The target is the nitrogen regulatory protein PII from Methanomicrobiales.

Target sequence: MKTLKLVRALFPPDKITIITAALEENGFFRMLFTPVEGTAKRHSSSFFACRSFRDSNLLPWIQLEMVVDYSRTDELISTLMDTCQARGIDIHIHILPVEKAIFPGNGEIPDDSLAGGSSGITV

Starting nanobody, numbered sequentially along the chain: QVQLQESGGGLVQAGGSLRLSCAASGNLSSIPRIGWYRQAPGKEREFVAAINNRGTTLYADSVKGRFTISRDNAKNTVYLQMNSLKPEDTAVYYCASNARKYWGQGTQVTVSS

The predicted pose of the binder on its target:
């Protein structure tokens, strides 16, 4: 039975190209990106601003998600961490279990549906 | 699982050079990525350089142009050539693999002014 993880990474939107390139070089593909907004540490004074839902206490981020085999999770994390530390990029990483992944057809997970594949082949 | 052992540290004057070695007990060619990290007294451990199994390198901005990481799969060893050393480079240097899960014991590098 394959053990699958969802690796979720949150980083500034202007860093998407740098992070994507590092991941692809290390054989990680099939990335999903979602623009998100989050509160910042310094937004405690936002109560005194105009009551706009788009006020400065919301900061843009990119949420990257990849489903990988457990055996490649550590390599993926180190690629993200080293890339971001080398460039001073703020990044947050969450690892979530994936109970099951289902495809039309025979219910098997194709190797090319995972971000890093299941065989350890480097592209 | 890989065991890692650092060597090559020592005392050197500013502007000097050192070459650190990270010997792996297992098959280095099967390790997708290995890196060097350092920890100065009173500071957090920080990234220095890494190399993947295709030879692609990554450097912290503070060491670019002065440090060179390389790997020799036949000798199961990753090297860090450190040139133009500064007192700010003084730290314990560690090598690590697999999401920083497997670490060596560290080697002290001291750069005197």
């Amino acid at each position: 039975m394959k053990t699958l993880k969802l690796v979720r990474a949150l980083f500034p939107p202007d860093k998407i190209t740098i992070i994507t390139a590092a991941l692809e070089e290390n054989g990680f593909f099939r990335m999903l990106f979602t623009p998100v907004e989050g509160t910042a540490k310094r937004h405690s004074s936002s109560f005194f601003a105009c009551r706009s839902f788009r006020d400065s206490n919301l900061l843009p981020w990119i949420q990257l998600e990849m489903v990988v085999d457990y055996s490649r999770t550590d390599e993926l994390i180190s690629t993200l961490m080293d890339t971001c530390q080398a460039r001073g990029i703020d990044i947050h990483i969450h690892i979530l279990p994936v109970e099951k992944a289902i495809f039309p057809g025979n219910g098997e997970i194709p190797d090319d549906s995972l971000a890093g594949g299941s065989s350890g082949i480097t592209v | 699982q890989v065991q890692l052992q650092e060597s090559g540290g020592g005392l050197v004057q500013a502007g000097g050079s050192l070459r650190l070695s990270c010997a792996a007990s297992g098959n280095l060619s099967s390790i997708p990525r290995i890196g060097w990290y350092r920890q100065a007294p009173g500071k957090e451990r920080e990234f220095v350089a890494a190399i993947n199994n295709r030879g692609t390198t990554l450097y912290a901005d503070s060491v670019k142009g002065r440090f060179t990481i390389s790997r020799d799969n036949a000798k199961n060893t990753v090297y860090l050539q450190m040139n133009s050393l500064k007192p700010e480079d003084t730290a314990v240097y560690y090598c690590a693999s697999n999401a920083r899960k497997y670490w060596g014991q560290g080697t002290q590098v001291t750069v005197s002014s």

All structures and binding outcomes here are a model's predictions, and none has been measured.

## Serine at 54

Q: What does Arg54Ser do in the nanobody's CDR2 loop?

A: Predicted affinity holds steady. Neither arginine nor serine keeps a lasting contact with the target, so this replacement has little to disturb. The starting design remains the current lead.

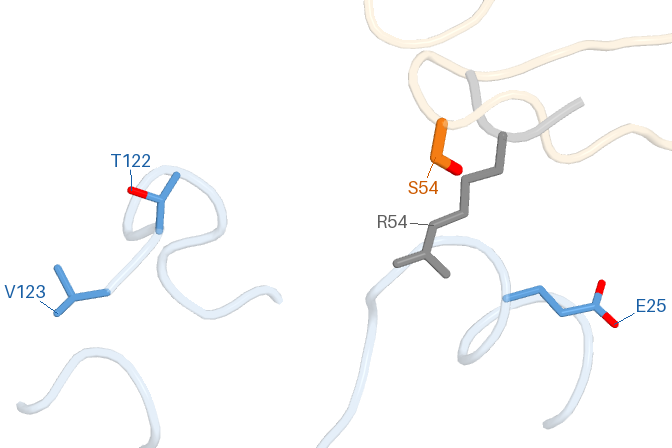
Arg54Ser near target Glu25, Thr122 and Val123, with the old side chain gray, the new one orange and target residues blue. In every panel, a dashed line is a polar contact in that particular model; a bond that most other predictions lack is treated as absent in the text.

## Tyrosine at 54

Q: How does an aromatic ring fare there, with Arg54Tyr?

A: The mutant is predicted to bind about as well as the current lead, which stays. Tyrosine finds no stable partner either, and binder Thr56 loses its contact with target Glu25 at no evident cost.

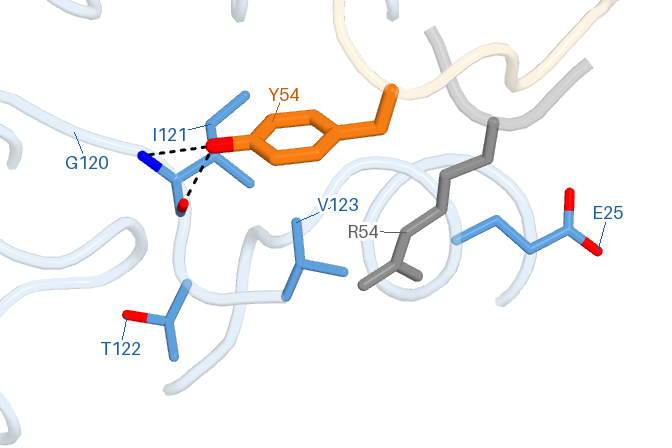
Arg54Tyr with target Glu25 and Gly120 through Val123.

## Tyrosine at 52

Q: What happens with Asn52Tyr, also in CDR2?

A: This mutant is far less likely to bind, by the model, and is dropped. The original asparagine only grazes target Asn26, yet with tyrosine the nanobody cannot be placed reliably. The ring may need more room than this spot offers.

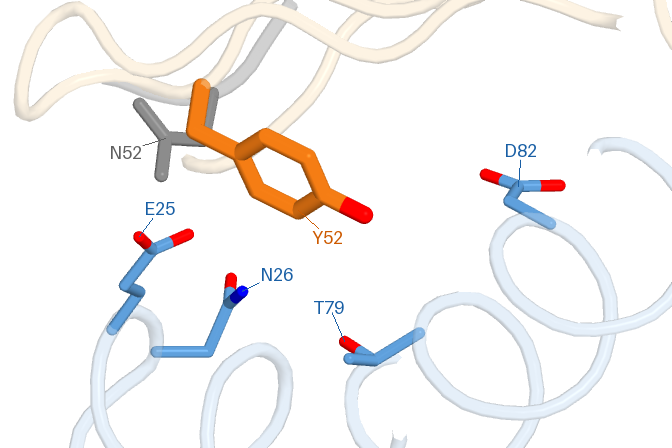
Asn52Tyr with target Glu25, Asn26, Thr79 and Asp82.

## Positions 32, 98 and 99

Q: What comes of Pro32Phe/Asn98Tyr/Ala99Val, spanning CDR1 and CDR3?

A: Predicted binding is much weaker, and the current lead stands. Beforehand, binder Pro32 rests against target Glu75, binder Asn98 brushes target Asp74, and binder Ala99 sits against target Asp74 and Ile77. The mutant has no dependable binding mode. All three side chains grow, so crowding is plausible, but none can be singled out.

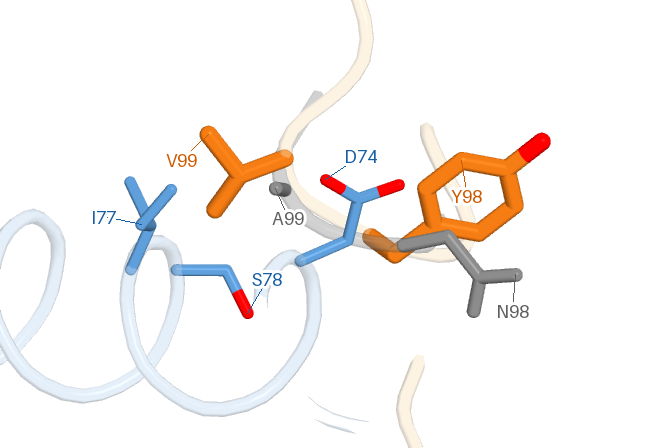
Ala99Val and Asn98Tyr, overlaid on the earlier design's pose, with target Asp74, Ile77 and Ser78.

## Phenylalanine at 50

Q: How does Ala50Phe in CDR2 affect binding?

A: It is expected to hurt, so alanine stays. The small methyl group lies just within reach of target Asp82, while the phenylalanine mutant yields no trustworthy complex. A bulky, nonpolar ring is probably a poor neighbor for that carboxylate.

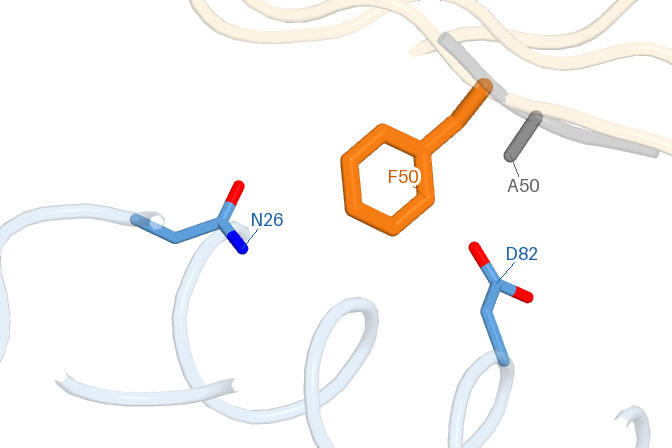
Ala50Phe with target Asn26 and Asp82.

## Histidine at 33

Q: What follows from Arg33His in CDR1?

A: Predicted affinity is essentially unchanged, and arginine stays. It lies along target Ser78 and Thr79 and forms a salt bridge with Asp82. Histidine contacts Ser78 and Asp82 and hydrogen bonds to the latter, while binder Asn98 gains a hydrogen bond to target Asp74. These bonds may offset the lost charge pair.

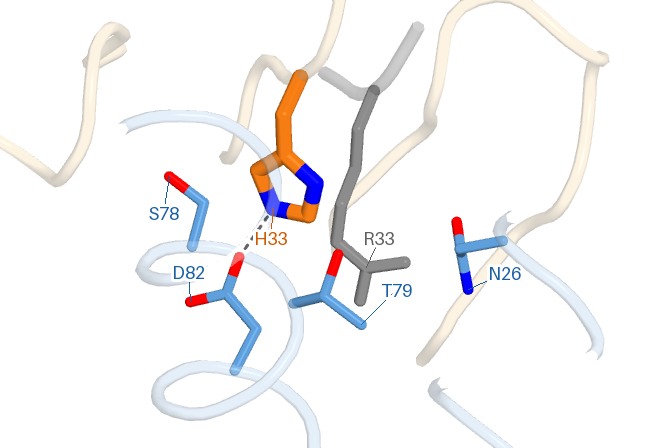
Arg33His with target Asn26, Ser78, Thr79 and Asp82.

## Asparagine at 58

Q: What does Leu58Asn do in CDR2?

A: The model predicts about the same affinity, so the current lead keeps leucine. Leucine covers target Asp82, Thr83 and Ala86, whereas asparagine hydrogen bonds to target Asn26. Binder Arg33 also gains a hydrogen bond to target Ser78. Here the exchange of packing for polar contacts appears even.

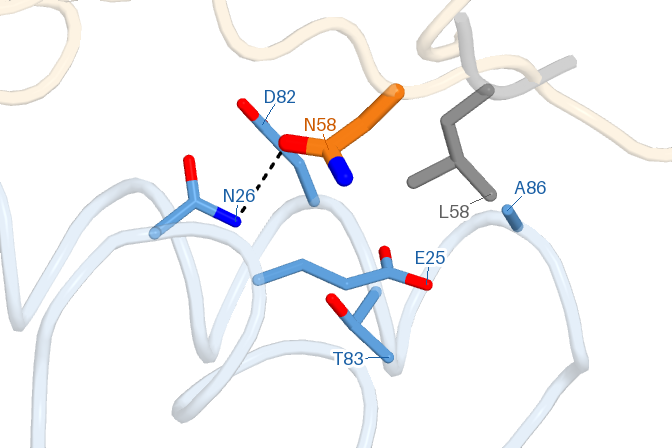
Leu58Asn with target Glu25, Asn26, Asp82, Thr83 and Ala86.

## Glutamate at 53

Q: How does Asn53Glu, which adds a negative charge to CDR2, fare?

A: Predicted binding is about level, and the replacement is not kept. Asparagine has no consistent target contact. Glutamate comes near the similarly charged target Glu75, and binder Thr56 loses touch with target Glu25, but neither change carries a clear penalty.

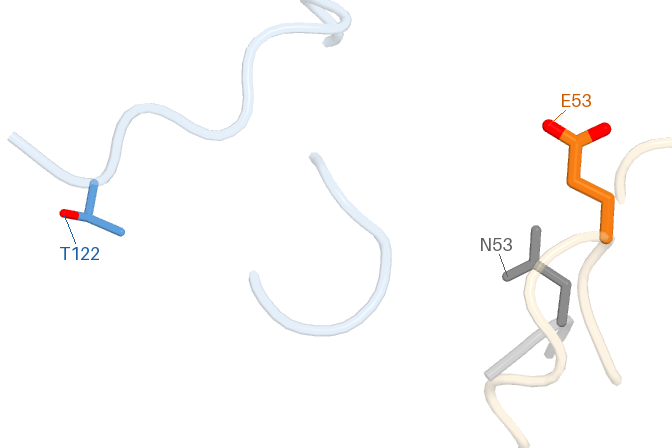
Asn53Glu with target Thr122.

## Asparagine at 33

Q: What is the effect of Arg33Asn?

A: Predicted affinity falls, and the mutant is set aside. Arginine pairs with target Asp82 and touches Ser78 and Thr79, but with asparagine the model settles on no convincing arrangement. This short, neutral side chain may fail to engage Asp82 as arginine and histidine do.

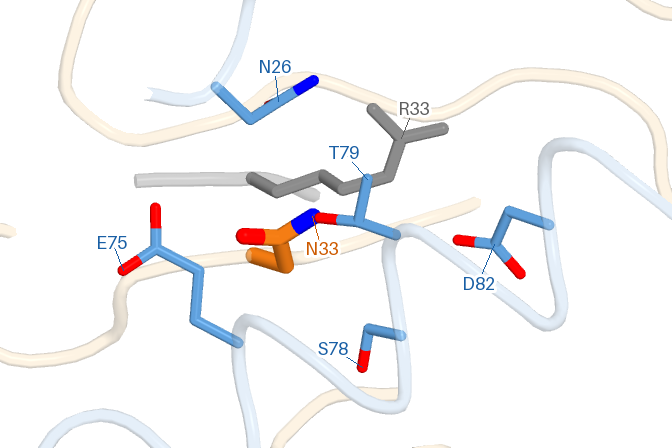
Arg33Asn with target Asn26, Glu75, Ser78, Thr79 and Asp82.

## Histidine at 98

Q: What does Asn98His do in CDR3?

A: It is expected to help, and this mutant becomes the current lead. Both side chains make only glancing contact with target Asp74, so the contacts do not explain the gain.

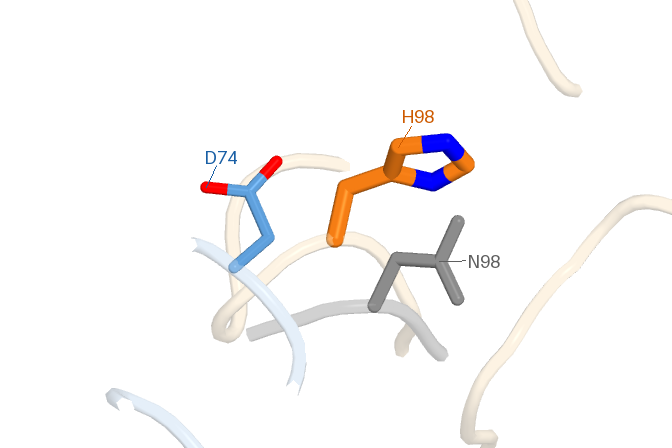
Asn98His with target Asp74.

## Valine at 59

Q: With His98 in place, how does Tyr59Val in CDR2 perform?

A: The mutant is predicted to bind more tightly and takes over as the current lead. Tyrosine skims target Ala86, whereas valine makes a backbone hydrogen bond to target Arg87. Binder Ala60 now meets target Ala86, and binder Asp61 forms a backbone-to-backbone hydrogen bond with Ala86 and leans on Arg87.

Meanwhile, binder Pro32 leaves target Glu75, and binder Arg33 leaves target Ser78 and Thr79. The smaller residue may let this stretch of backbone settle closer to the target, outweighing those losses.

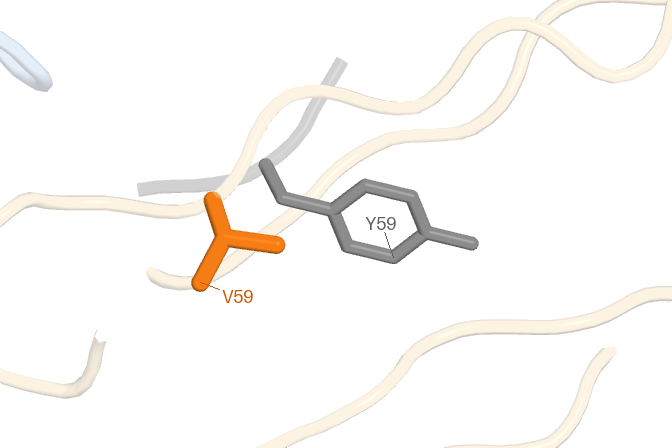
Tyr59Val, with no target residue close enough to be drawn.

## Asparagine at 58, beside Val59

Q: What does Leu58Asn do in this background?

A: Predicted binding is weaker, so leucine stays. Its contacts with target Asp82, Thr83 and Ala86 give way to faint ones with Glu25 and Asn26 as the nanobody repositions. Binder Arg33 gains contacts with target Glu75 and Ser78. However, binder Asn52, Thr56 and Val59 lose their links to target Asn26, Glu25 and Arg87, respectively. Leucine seems to help hold this arrangement together.

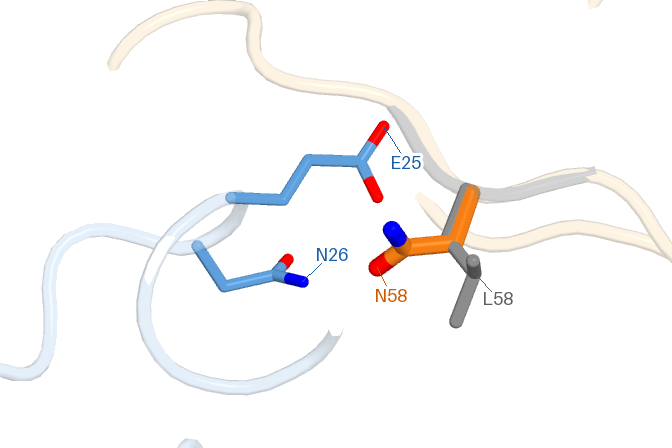
Leu58Asn, with the old binder overlaid on the new pose, near target Glu25 and Asn26.

## Lysine at 33

Q: How does Arg33Lys, which keeps the positive charge, compare?

A: Predicted affinity rises, making this the current lead. Lysine preserves the salt bridge to target Asp82, and binder Asn52 switches its hydrogen bond from target Asn26 to Glu25. That small rearrangement does not clearly account for the improvement.

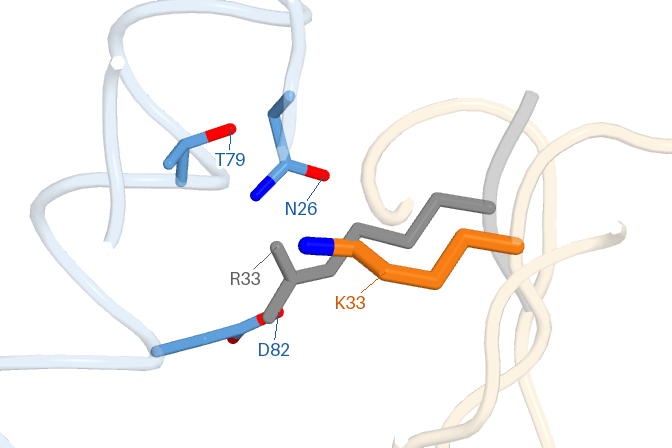
Arg33Lys with target Asn26, Thr79 and Asp82.

## Asparagine at 58, with Lys33

Q: What happens when Leu58Asn joins Lys33?

A: The mutant is predicted to bind far more weakly and is discarded. Leucine rests on target Asp82 and Ala86, and without it the model finds no reliable complex. This lead apparently depends on that packing more than the starting design does.

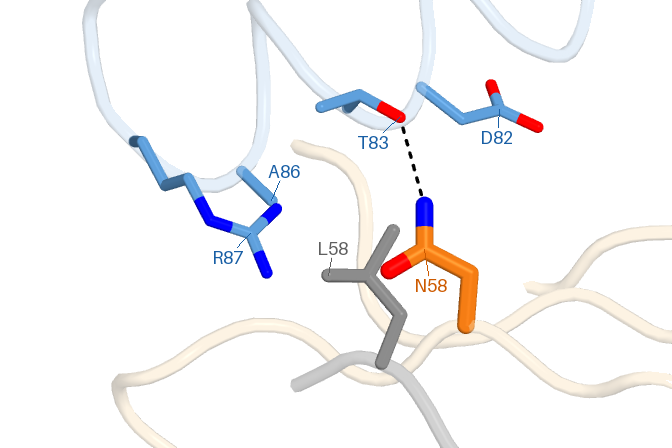
Leu58Asn with target Asp82, Thr83, Ala86 and Arg87.

## Glutamine at 58

Q: What about the longer amide of Leu58Gln?

A: Predicted affinity falls sharply, leaving the current lead in place. Leucine's contacts with target Asp82 and Ala86 again give way to an uncertain placement. An extra methylene evidently does not make an amide a substitute for leucine in this background.

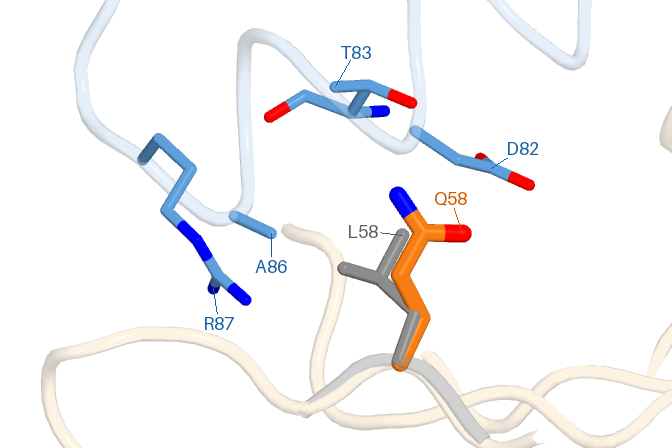
Leu58Gln, overlaid on the earlier design's pose, with target Asp82, Thr83, Ala86 and Arg87.

## Alanine at 54

Q: What does Arg54Ala do to the current lead?

A: It makes binding less likely, by the model, so arginine stays. Arg54 now forms a salt bridge with target Glu25, which alanine cannot replace. Binder Asn52 and Thr56 lose their hydrogen bonds to Glu25 too, although a like-charge encounter between binder Lys64 and target Arg87 disappears. Serine and tyrosine were probably tolerated earlier because arginine then had no partner.

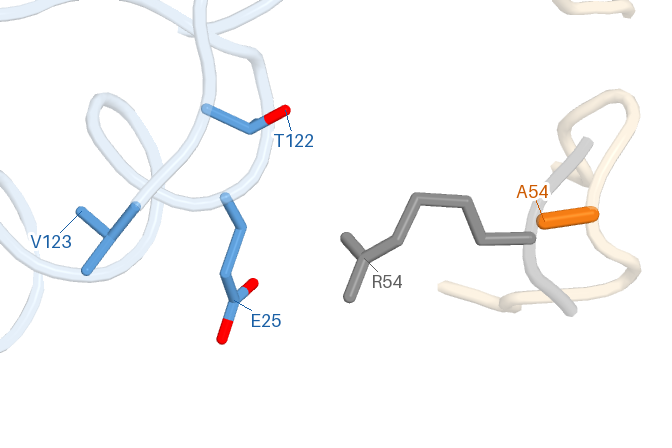
Arg54Ala with target Glu25, Thr122 and Val123.

## Positions 33, 58 and 100

Q: What comes of Lys33Arg/Leu58Asn/Arg100Asn, one replacement in each CDR?

A: Predicted binding is stronger, and all three carry forward in the current lead. The nanobody sits differently. Arg33 keeps the salt bridge to target Asp82 and adds contact with Ser78. Asn58 gives up target Ala86 but stays against Asp82 and hydrogen bonds to Arg87. Position 100 loses its salt bridge to target Asp82 and hydrogen bond to Gln85, and now only brushes Met81.

Binder Tyr37 moves its packing and hydrogen bond from target Asp82 to Gln85, binder Ala50 closes against Asp82, and binder Asn52 releases target Glu25. Arg33 and Asn58 were predicted to fare worse together when Arg100 was present, which suggests that Arg100Asn permits the new fit. It is never tested alone, though, so the gain belongs to the combination.

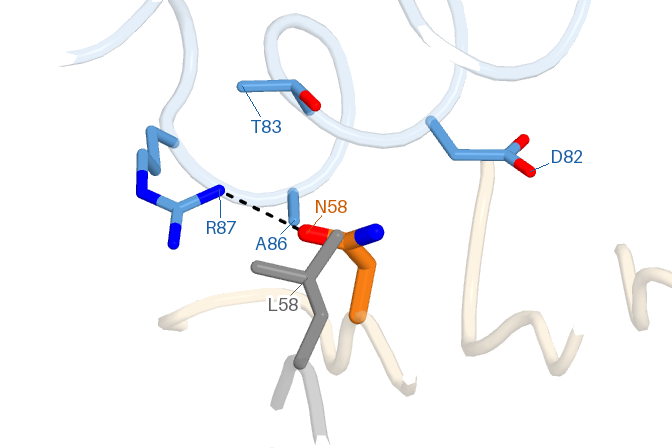
Leu58Asn with target Asp82, Thr83, Ala86 and Arg87.

## Tryptophan at 59

Q: How does Val59Trp fare?

A: Predicted affinity drops, and valine stays. Both residues only skim target Ala86. Binder Asn58 and Asn100 gain packing with target Ala86 and Met81, respectively, but binder Asp61 loses its backbone hydrogen bond to Ala86. That bond is also absent with tyrosine at 59, suggesting that large rings here hinder it.

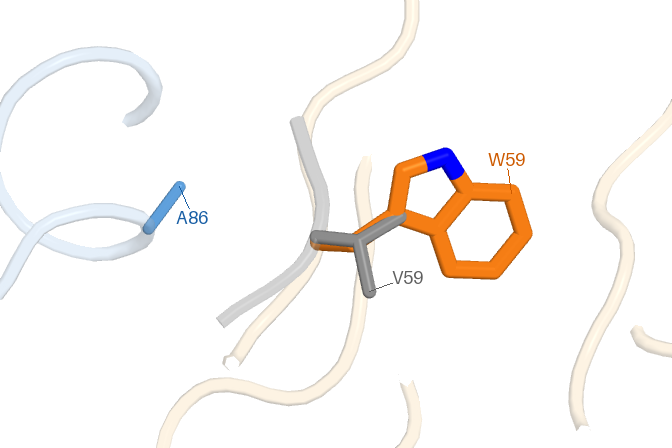
Val59Trp with target Ala86.

## Phenylalanine at 99

Q: What does Ala99Phe do in CDR3?

A: It is expected to hurt badly and is not kept. Alanine fits against target Asp74 and Ile77, with a backbone hydrogen bond to Ser78. Phenylalanine spreads across all three and Met81, but that bond disappears. Binder Lys101 loses its packing and salt bridge with target Asp74, and binder Lys64 approaches the like-charged target Arg87. Binder Arg33 gains packing with target Asp82, yet the ring probably displaces more useful interactions than it creates.

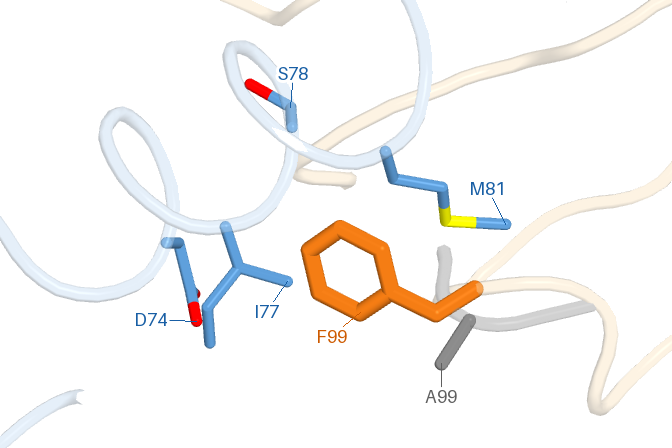
Ala99Phe, with the old binder overlaid on the new pose, near target Asp74, Ile77, Ser78 and Met81.

## What PII wants from a binder

The best design overall is Leu58Asn/Tyr59Val/Asn98His/Arg100Asn relative to the start. It is predicted to bind far more tightly than the starting nanobody, with a confidently modelled interface.

Its sequence: QVQLQESGGGLVQAGGSLRLSCAASGNLSSIPRIGWYRQAPGKEREFVAAINNRGTTNVADSVKGRFTISRDNAKNTVYLQMNSLKPEDTAVYYCASHANKYWGQGTQVTVSS

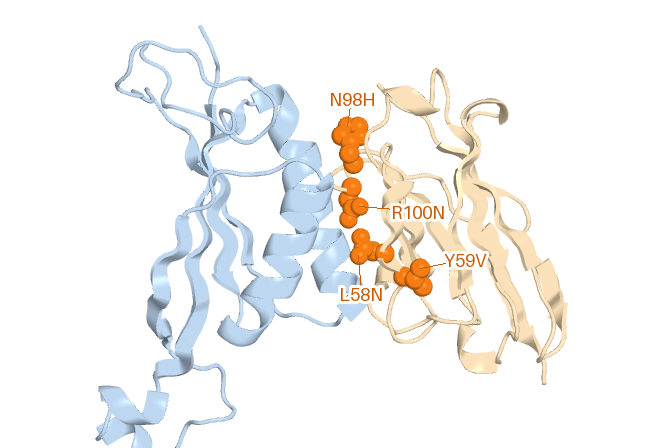
The whole final complex, with the target pale blue, the binder pale orange and side chains that differ from the start as orange spheres.

The predictions favor a binder that meets the acidic residues on the target's helices with positive charge. Binder position 33 suits arginine or lysine opposite target Asp82, with histidine tolerated and asparagine disfavored. Binder Lys101 pairs with target Asp74, and His98 is favored alongside it.

Small residues are preferred at the close approaches: binder Ala50 against target Asp82, and binder Ala99 against target Asp74, Ile77 and Ser78. Valine at binder position 59 seems to let Asp61 bond to the backbone of target Ala86. The framework's existing aromatics supply packing, with binder Phe47 across target Asp82, Gln85 and Ala86, and binder Tyr37 also hydrogen bonding to Gln85. Binder Asn52, Arg54 and Thr56 gather around target Asn26, the first and last through hydrogen bonds.

Binder position 58 depends on context. With Val59 and Arg100 present, the model prefers leucine, while asparagine, bonded to target Arg87, is favored in the combination with Arg33 and Asn100. The predictions argue against large aromatics at binder positions 50, 52, 59 and 99, and against gaining surface contact at the expense of backbone hydrogen bonds and salt bridges.